# Mutating a minibinder against a DUF3060 domain-containing protein

The target is a DUF3060 domain-containing protein from the Telluria group.

Target sequence: MNSTSHKFAVAAAAMIMMTSAYARQDDAVGEVEMTDKVISISGSGHQRTVACDGRKLELAGTDNVITATGVCSAVEILGVKNTVSVEVKPKGKLEVTGADHTVTWKSEGKITQSVAGVGHKITRVK

Starting binder sequence: SRIDEDKKRIKALKEVIKILREKIRKLEQEGDGGDDRTKRKIKILRKVIKSLEKEMRKAEAAILQ

Modelled complex:
Amino acid sequence: MNSTSHKFAVAAAAMIMMTSAYARQDDAVGEVEMTDKVISISGSGHQRTVACDGRKLELAGTDNVITATGVCSAVEILGVKNTVSVEVKPKGKLEVTGADHTVTWKSEGKITQSVAGVGHKITRVK
Amino acid sequence: SRIDEDKKRIKALKEVIKILREKIRKLEQEGDGGDDRTKRKIKILRKVIKSLEKEMRKAEAAILQ
Repeated sequence: MNSTSHKFAVAAAAMIMMTSAYARQDDAVGEVEMTDKVISISGSGHQRTVACDGRKLELAGTDNVITATGVCSAVEILGVKNTVSVEVKPKGKLEVTGADHTVTWKSEGKITQSVAGVGHKITRVK
Repeated sequence: SRIDEDKKRIKALKEVIKILREKIRKLEQEGDGGDDRTKRKIKILRKVIKSLEKEMRKAEAAILQ
């Protein structure tokens, strides 16, 4: 019965792919640098939650997943395939440059948004 | 069509790479090139450009298939 062995093989391959597909999240390459004014994340495969607390968030790289808590004074996202969730202060700036970023953002007021590149999904939420 | 979308993607990627190269040039010209933070920023921007060039090559290969 080929369907039973095929289903078993597909399930095993899917589990292996899911567990091995993100070995990068354990082996992220690049730097996280924090000052009193800036959080700078560079590299690939970061999966992080950071507290902005009035700082600028600068993300530059590929395949990073960043959840920023608190309010950021500004946000800059450069690179490819980054996923970011962030709150931006009123009159702050959200800059998105590159390819295929997914950005979910909120703010209690108007912000300045600057977008360059292609394939982005940028969504404001409440 | 898929080919037209790949062509638009390549054009957009070229424009972004140009923007980032100009940003590097400005950092180099402002006399900040000796500062460690400026050198790190330039290095990061160059890596981002390489990632965008990789995306552009993927789109170019898709057109040729």

All structures and binding effects here are computed, so experiments might tell a different story.

## The patches around target Thr62 and Val118

Binder Ser51, on helix 2, hydrogen-bonds to target Thr62. What does S51N do?

Result: Computed binding barely moves, and the starting design remains the parent sequence. Asn51 makes the same hydrogen bond, so either small polar residue seems to serve. Binder Lys41 gains a salt bridge to target Glu58, while binder Glu55 loses one to target Lys81.

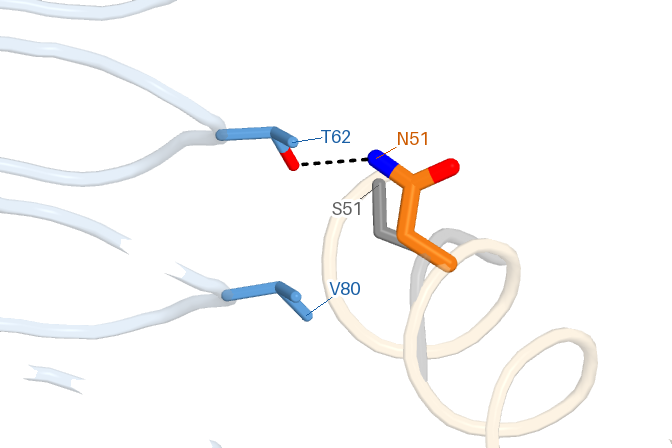
S51N beside target Thr62 and Val80, with the old side chain gray, the new one orange and target residues blue. These views use one predicted model apiece and draw its polar contacts as dashes; the text follows the consensus of the predictions, so the two can differ.

On helix 1, binder Arg9 pairs with target Asp100 and rests on Val118, but lies near the like-charged Lys81. How does R9I fare?

Result: It is predicted to impair binding severely. Ile9 still meets Val118, but the salt bridge disappears and the binder shifts, pulling its Ala12 and Leu13 off Val118. The charge pair probably outweighs any repulsion from Lys81.

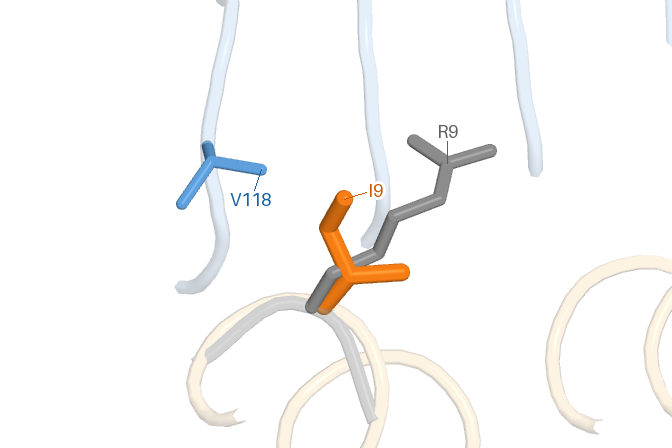
R9I beside target Val118, with the old binder overlaid on the new pose.

Binder Ala12 also leans on target Val118. What happens when A12G removes its methyl group?

Result: The candidate is about level with the parent sequence in silico and is not kept. Gly12 only grazes Val118, suggesting that the methyl contributes little.

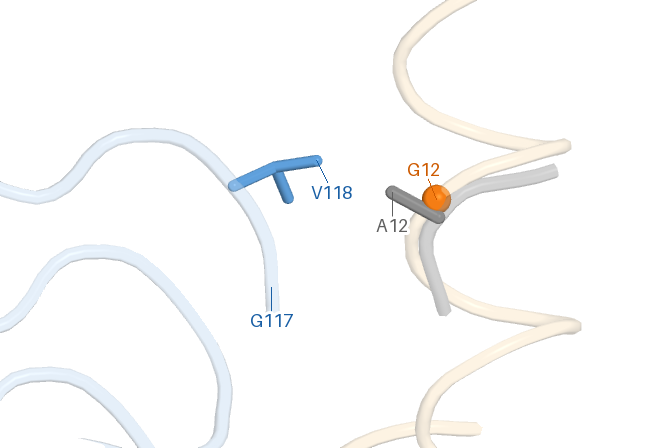
A12G near target Gly117 and Val118.

## Helix 2 and the target's strands

Binder Ile44 sits against target Ser42. What follows from shortening it with I44A?

Result: Computed binding goes up, and this candidate becomes the parent sequence. Ala44 only brushes target Ser42 and Ala60, but helix 1 gains contacts: binder Val16 with target Gly98, and binder Leu20 and Lys23 with target Leu78. Removing a branched side chain may let both helices settle against the target.

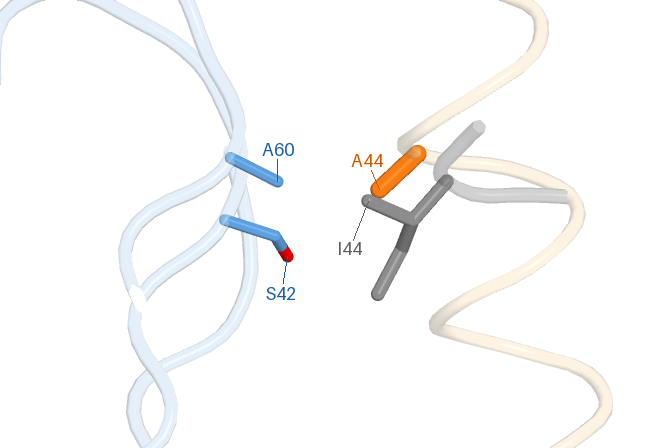
I44A opposite target Ser42 and Ala60.

Binder Leu45 lightly touches target Ala60 and Leu78. What is the effect of L45K?

Result: The modelled interface deteriorates. Lys45 hydrogen-bonds to target Ser42, but the binder moves, and its Val16 and Leu20 lose their newly gained contacts. A charged side chain probably suits the nonpolar Ala60 and Leu78 surface less well than leucine does.

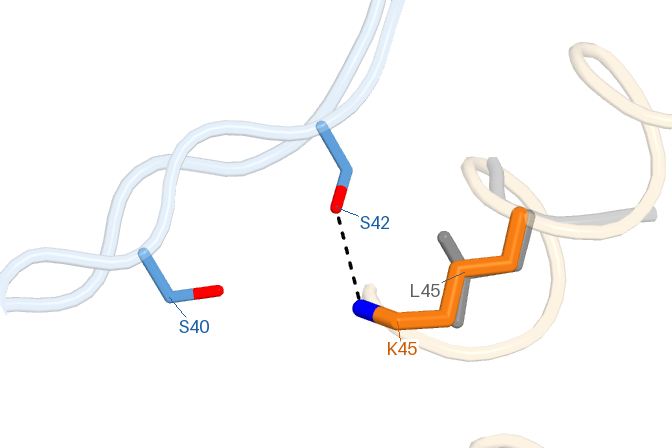
L45K near target Ser40 and Ser42, with the old binder overlaid on the new pose.

Binder Ala59, late in helix 2, has no lasting contact with the target. Does A59T matter?

Result: Predicted binding is essentially unchanged, and alanine stays. Thr59 finds no partner either, which likely explains the indifference.

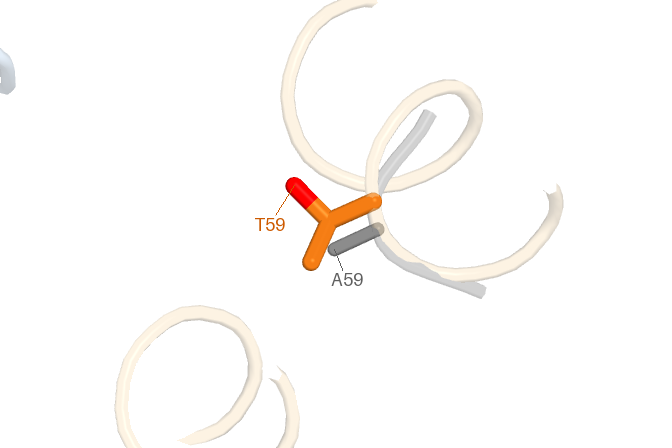
A59T, with no target residue near enough to draw.

## The target's acidic residues and the Gly98 surface

Binder Arg40 forms a salt bridge with target Glu33, while binder Ile24 and Glu28 make no stable target contact. How do I24V, E28K and R40G fare together?

Result: The candidate underperforms in silico. None of the new residues engages the target. Losing the Arg40 bridge is a plausible cause, as is glycine's tendency to loosen a helix, but the three effects cannot be separated.

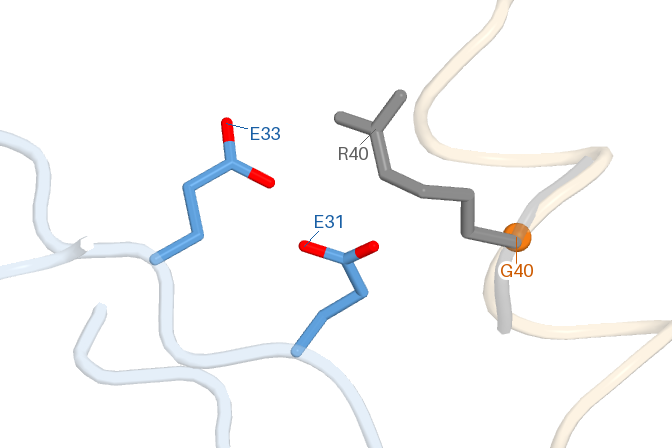
R40G near target Glu31 and Glu33.

Binder Val16 lies against target Thr97 and Gly98. Binder Arg37 skims target Glu33 and Thr35, and binder Ala44 skims target Ser42 and Ala60. What do V16Y, R37M and A44D do?

Result: Computed binding goes down sharply. Tyr16 keeps the Gly98 contact, Met37 grazes Thr35, and Asp44 hydrogen-bonds to Ser42, but binder Leu20 and Lys23 leave target Leu78. Added bulk at 16 or charge at 44 may prevent close seating, though neither is tested alone.

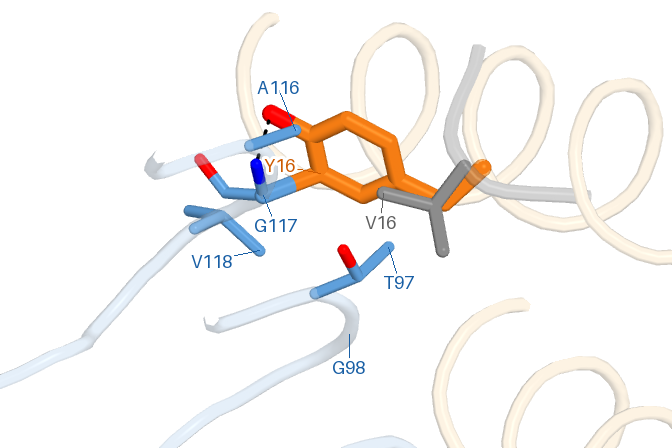
V16Y among target Thr97, Gly98, Ala116, Gly117 and Val118.

Binder Lys23 bridges to target Glu76 and Glu95 and lies on Leu78. Binder Lys41 pairs with target Glu58 and Glu76, near the like-charged Lys56. What if K23H and K41R accompany V16Y, which replaces the valine on target Thr97 and Gly98?

Result: This set is expected to reduce affinity greatly. The binder cannot be placed reliably, so no contacts are available to explain why. Tyr16 is again a suspect, and a mostly neutral histidine would be a poor substitute for lysine between two glutamates.

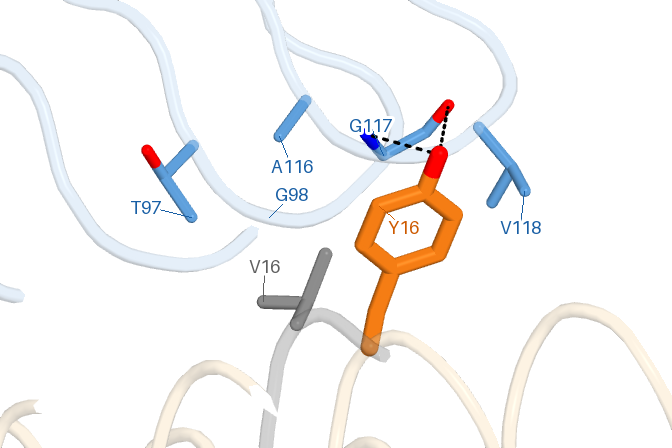
V16Y with target Thr97, Gly98, Ala116, Gly117 and Val118.

Binder Arg40 both rests on and pairs with target Glu33. What comes of R40K?

Result: Computed binding holds roughly steady, and the parent sequence keeps arginine. Lys40 switches its packing and salt bridge to target Glu31. This acidic patch appears to accept either positive side chain.

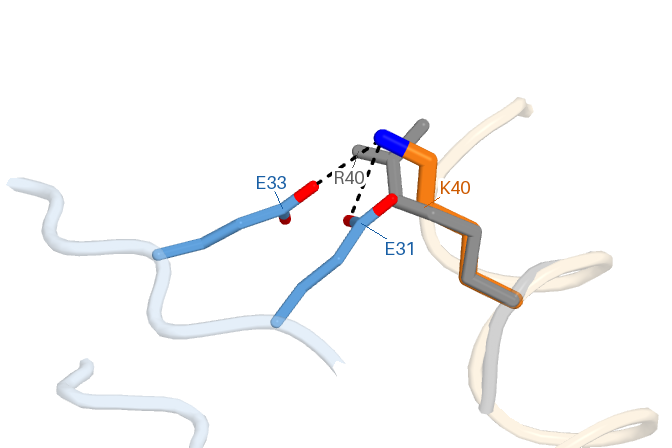
R40K beside target Glu31 and Glu33.

## Target Ala60, Gly79 and their surroundings

Binder Val48 nestles against target Ala60, Leu78 and Gly79. Binder Arg9 holds target Asp100 and Val118, while binder Leu13 brushes target Ala99 and Val118. What is the outcome of R9K, L13Y and V48A?

Result: The combination is predicted to impair binding. Tyr13 packs against Val118, but Lys9 makes no bridge to Asp100 and Ala48 retains only Gly79. Binder Ser51 also loses its hydrogen bond to target Thr62. Shorter reach at 9, 48 or both may be responsible.

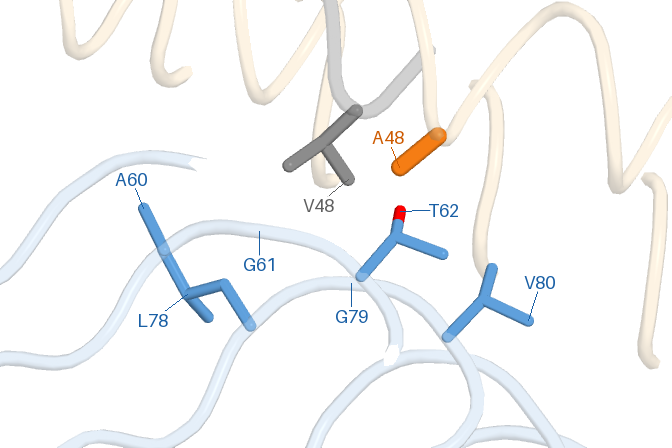
V48A among target Ala60, Gly61, Thr62, Leu78, Gly79 and Val80.

Binder Arg40 and Lys41 supply salt bridges to target Glu33, Glu58 and Glu76, and binder Val48 covers target Ala60, Leu78 and Gly79. How does a candidate with R40Q, K41L and V48L compare?

Result: It underperforms by a wide margin in silico. Gln40 and Leu41 make only glancing contacts, and Leu48 sits on target Ala60 and Gly61 as the binder moves. The lost bridges are a likely cause, although the larger leucine may contribute.

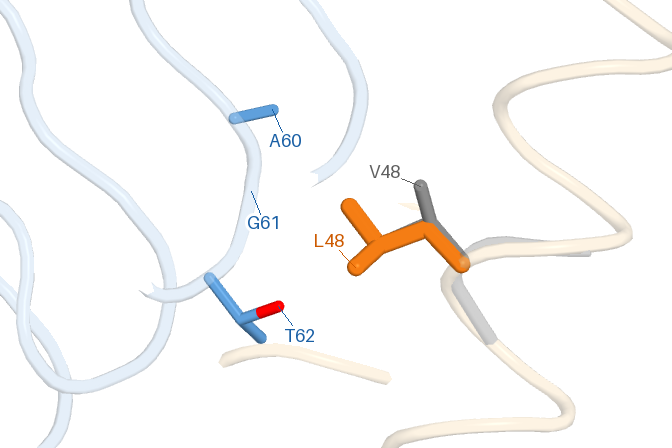
V48L near target Ala60, Gly61 and Thr62, with the old binder overlaid on the new pose.

Binder Arg9 engages target Asp100 and Val118. The binder's Arg37 lightly meets target Glu33 and Thr35, as its Ala44 does target Ser42 and Ala60. What do R9E, R37H and A44S bring?

Result: The modelled interface deteriorates markedly. In a shifted pose, His37 lies on target Ser40 and Ser44 hydrogen-bonds to the backbone of target Gly43 and Ala60, but Glu9 disengages. Repulsion from Asp100 would fit the earlier cost of removing Arg9, though the other mutations may share the blame.

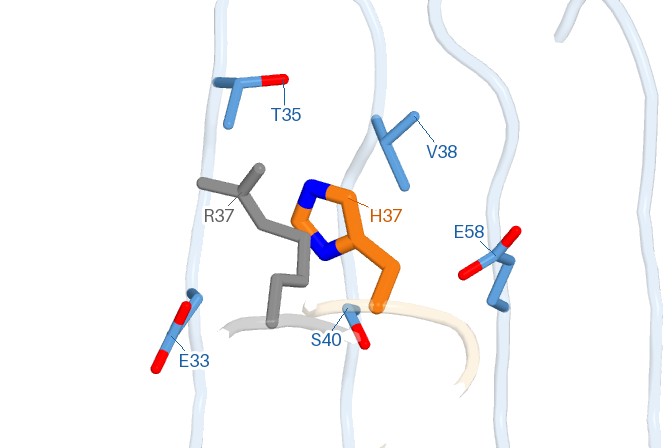
R37H among target Glu33, Thr35, Val38, Ser40 and Glu58.

## The target's loop edge, from Asp63 to Val118

Binder Glu55 touches target Val80 and pairs with Lys81, close to the like-charged Asp100. What does neutralizing it with E55Q do?

Result: Computed binding goes down steeply. Gln55 only skims target Thr62 and Val80, the binder shifts, and its Ala12, Val16 and Leu20 lose contacts. The negative charge may help orient the binder. However, the Lys81 bridge vanishes with S51N at no evident cost, so that contact alone does not explain the drop.

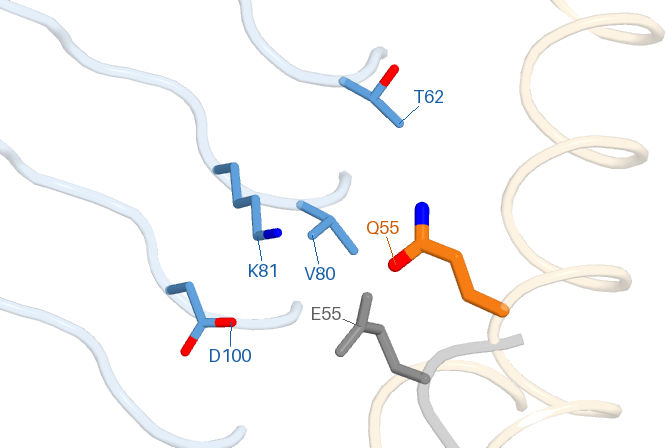
E55Q near target Thr62, Val80, Lys81 and Asp100.

Binder Ala12 now rests on target Gly117 and Val118. How is A12S received?

Result: Expected affinity is about the same, and the mutation is not carried forward. Ser12 still contacts Val118. Together with A12G, this suggests that several small residues fit here.

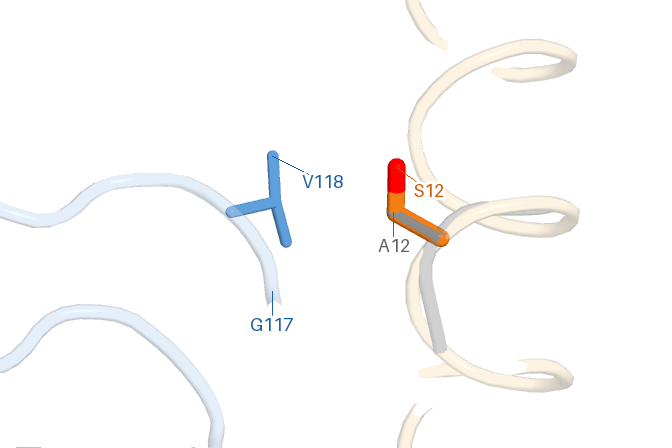
A12S beside target Gly117 and Val118.

Binder Ala12 contacts target Gly117 and Val118, binder Leu13 grazes target Ala99 and Val118, and binder Ser51 hydrogen-bonds to target Thr62. What happens with A12G, L13I and S51R?

Result: This candidate outperforms the parent sequence in silico and replaces it. Gly12 and Ile13 touch the target only lightly, while Arg51 lies across target Thr62 and Val80 and forms a salt bridge with Asp63. Binder Leu20, Val48 and Leu52 each give up some packing. Arginine's long stem and charged tip offer the likeliest explanation for the gain, but no candidate isolates S51R.

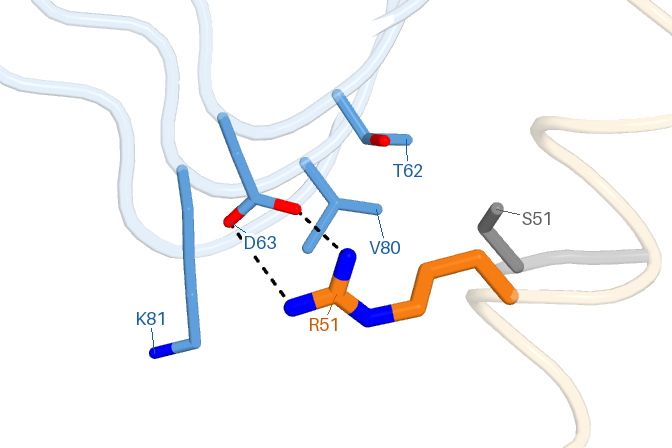
S51R among target Thr62, Asp63, Val80 and Lys81.

## The whole interface

The best design carries A12G, L13I, I44A and S51R. It far outperforms the starting design in silico, and its interface is predicted with confidence.

Final binder sequence: SRIDEDKKRIKGIKEVIKILREKIRKLEQEGDGGDDRTKRKIKALRKVIKRLEKEMRKAEAAILQ

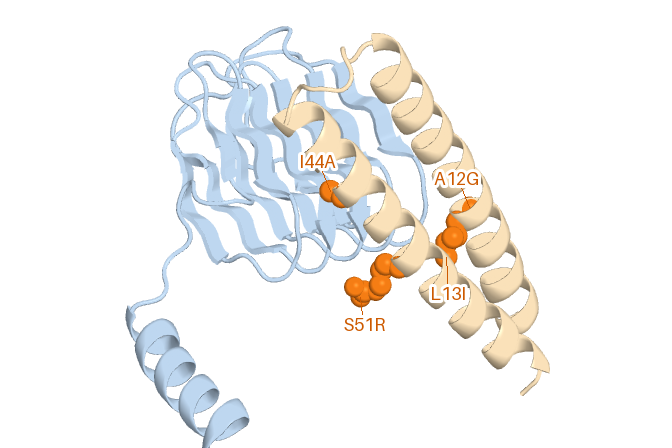
The final complex, with the target pale blue, the binder pale orange and side chains that differ from the start shown as orange spheres.

The predictions favor a binder that meets the target's acidic residues with long, positive side chains. Binder Arg9 pairs with target Asp100, and every candidate replacing it underperforms, even one with lysine among other mutations. Binder Lys23 and Lys41 serve the target's Glu58, Glu76 and Glu95 cluster. Binder Arg37 and Arg40 meet target Glu33, with lysine tolerated at 40, and binder Arg51 reaches target Asp63.

Between these charges, the predictions favor modestly sized nonpolar side chains: binder Val16 on target Gly98, Ala44 on target Ala60, Leu45 on target Leu78, Val48 on target Gly61 and Gly79, and Leu52 on target Val80. Binder position 12 accepts glycine, alanine or serine. Glutamate is preferred to glutamine at 55, although the final model lacks its bridge to target Lys81.

On these predictions, the clearest things to avoid are isoleucine at 9, lysine at 45 and glutamine at 55. Tyrosine at 16, polar residues at 44, resizing Val48 and removing positive charge at 23, 40 or 41 also look unfavorable, though that evidence comes only from combined mutations.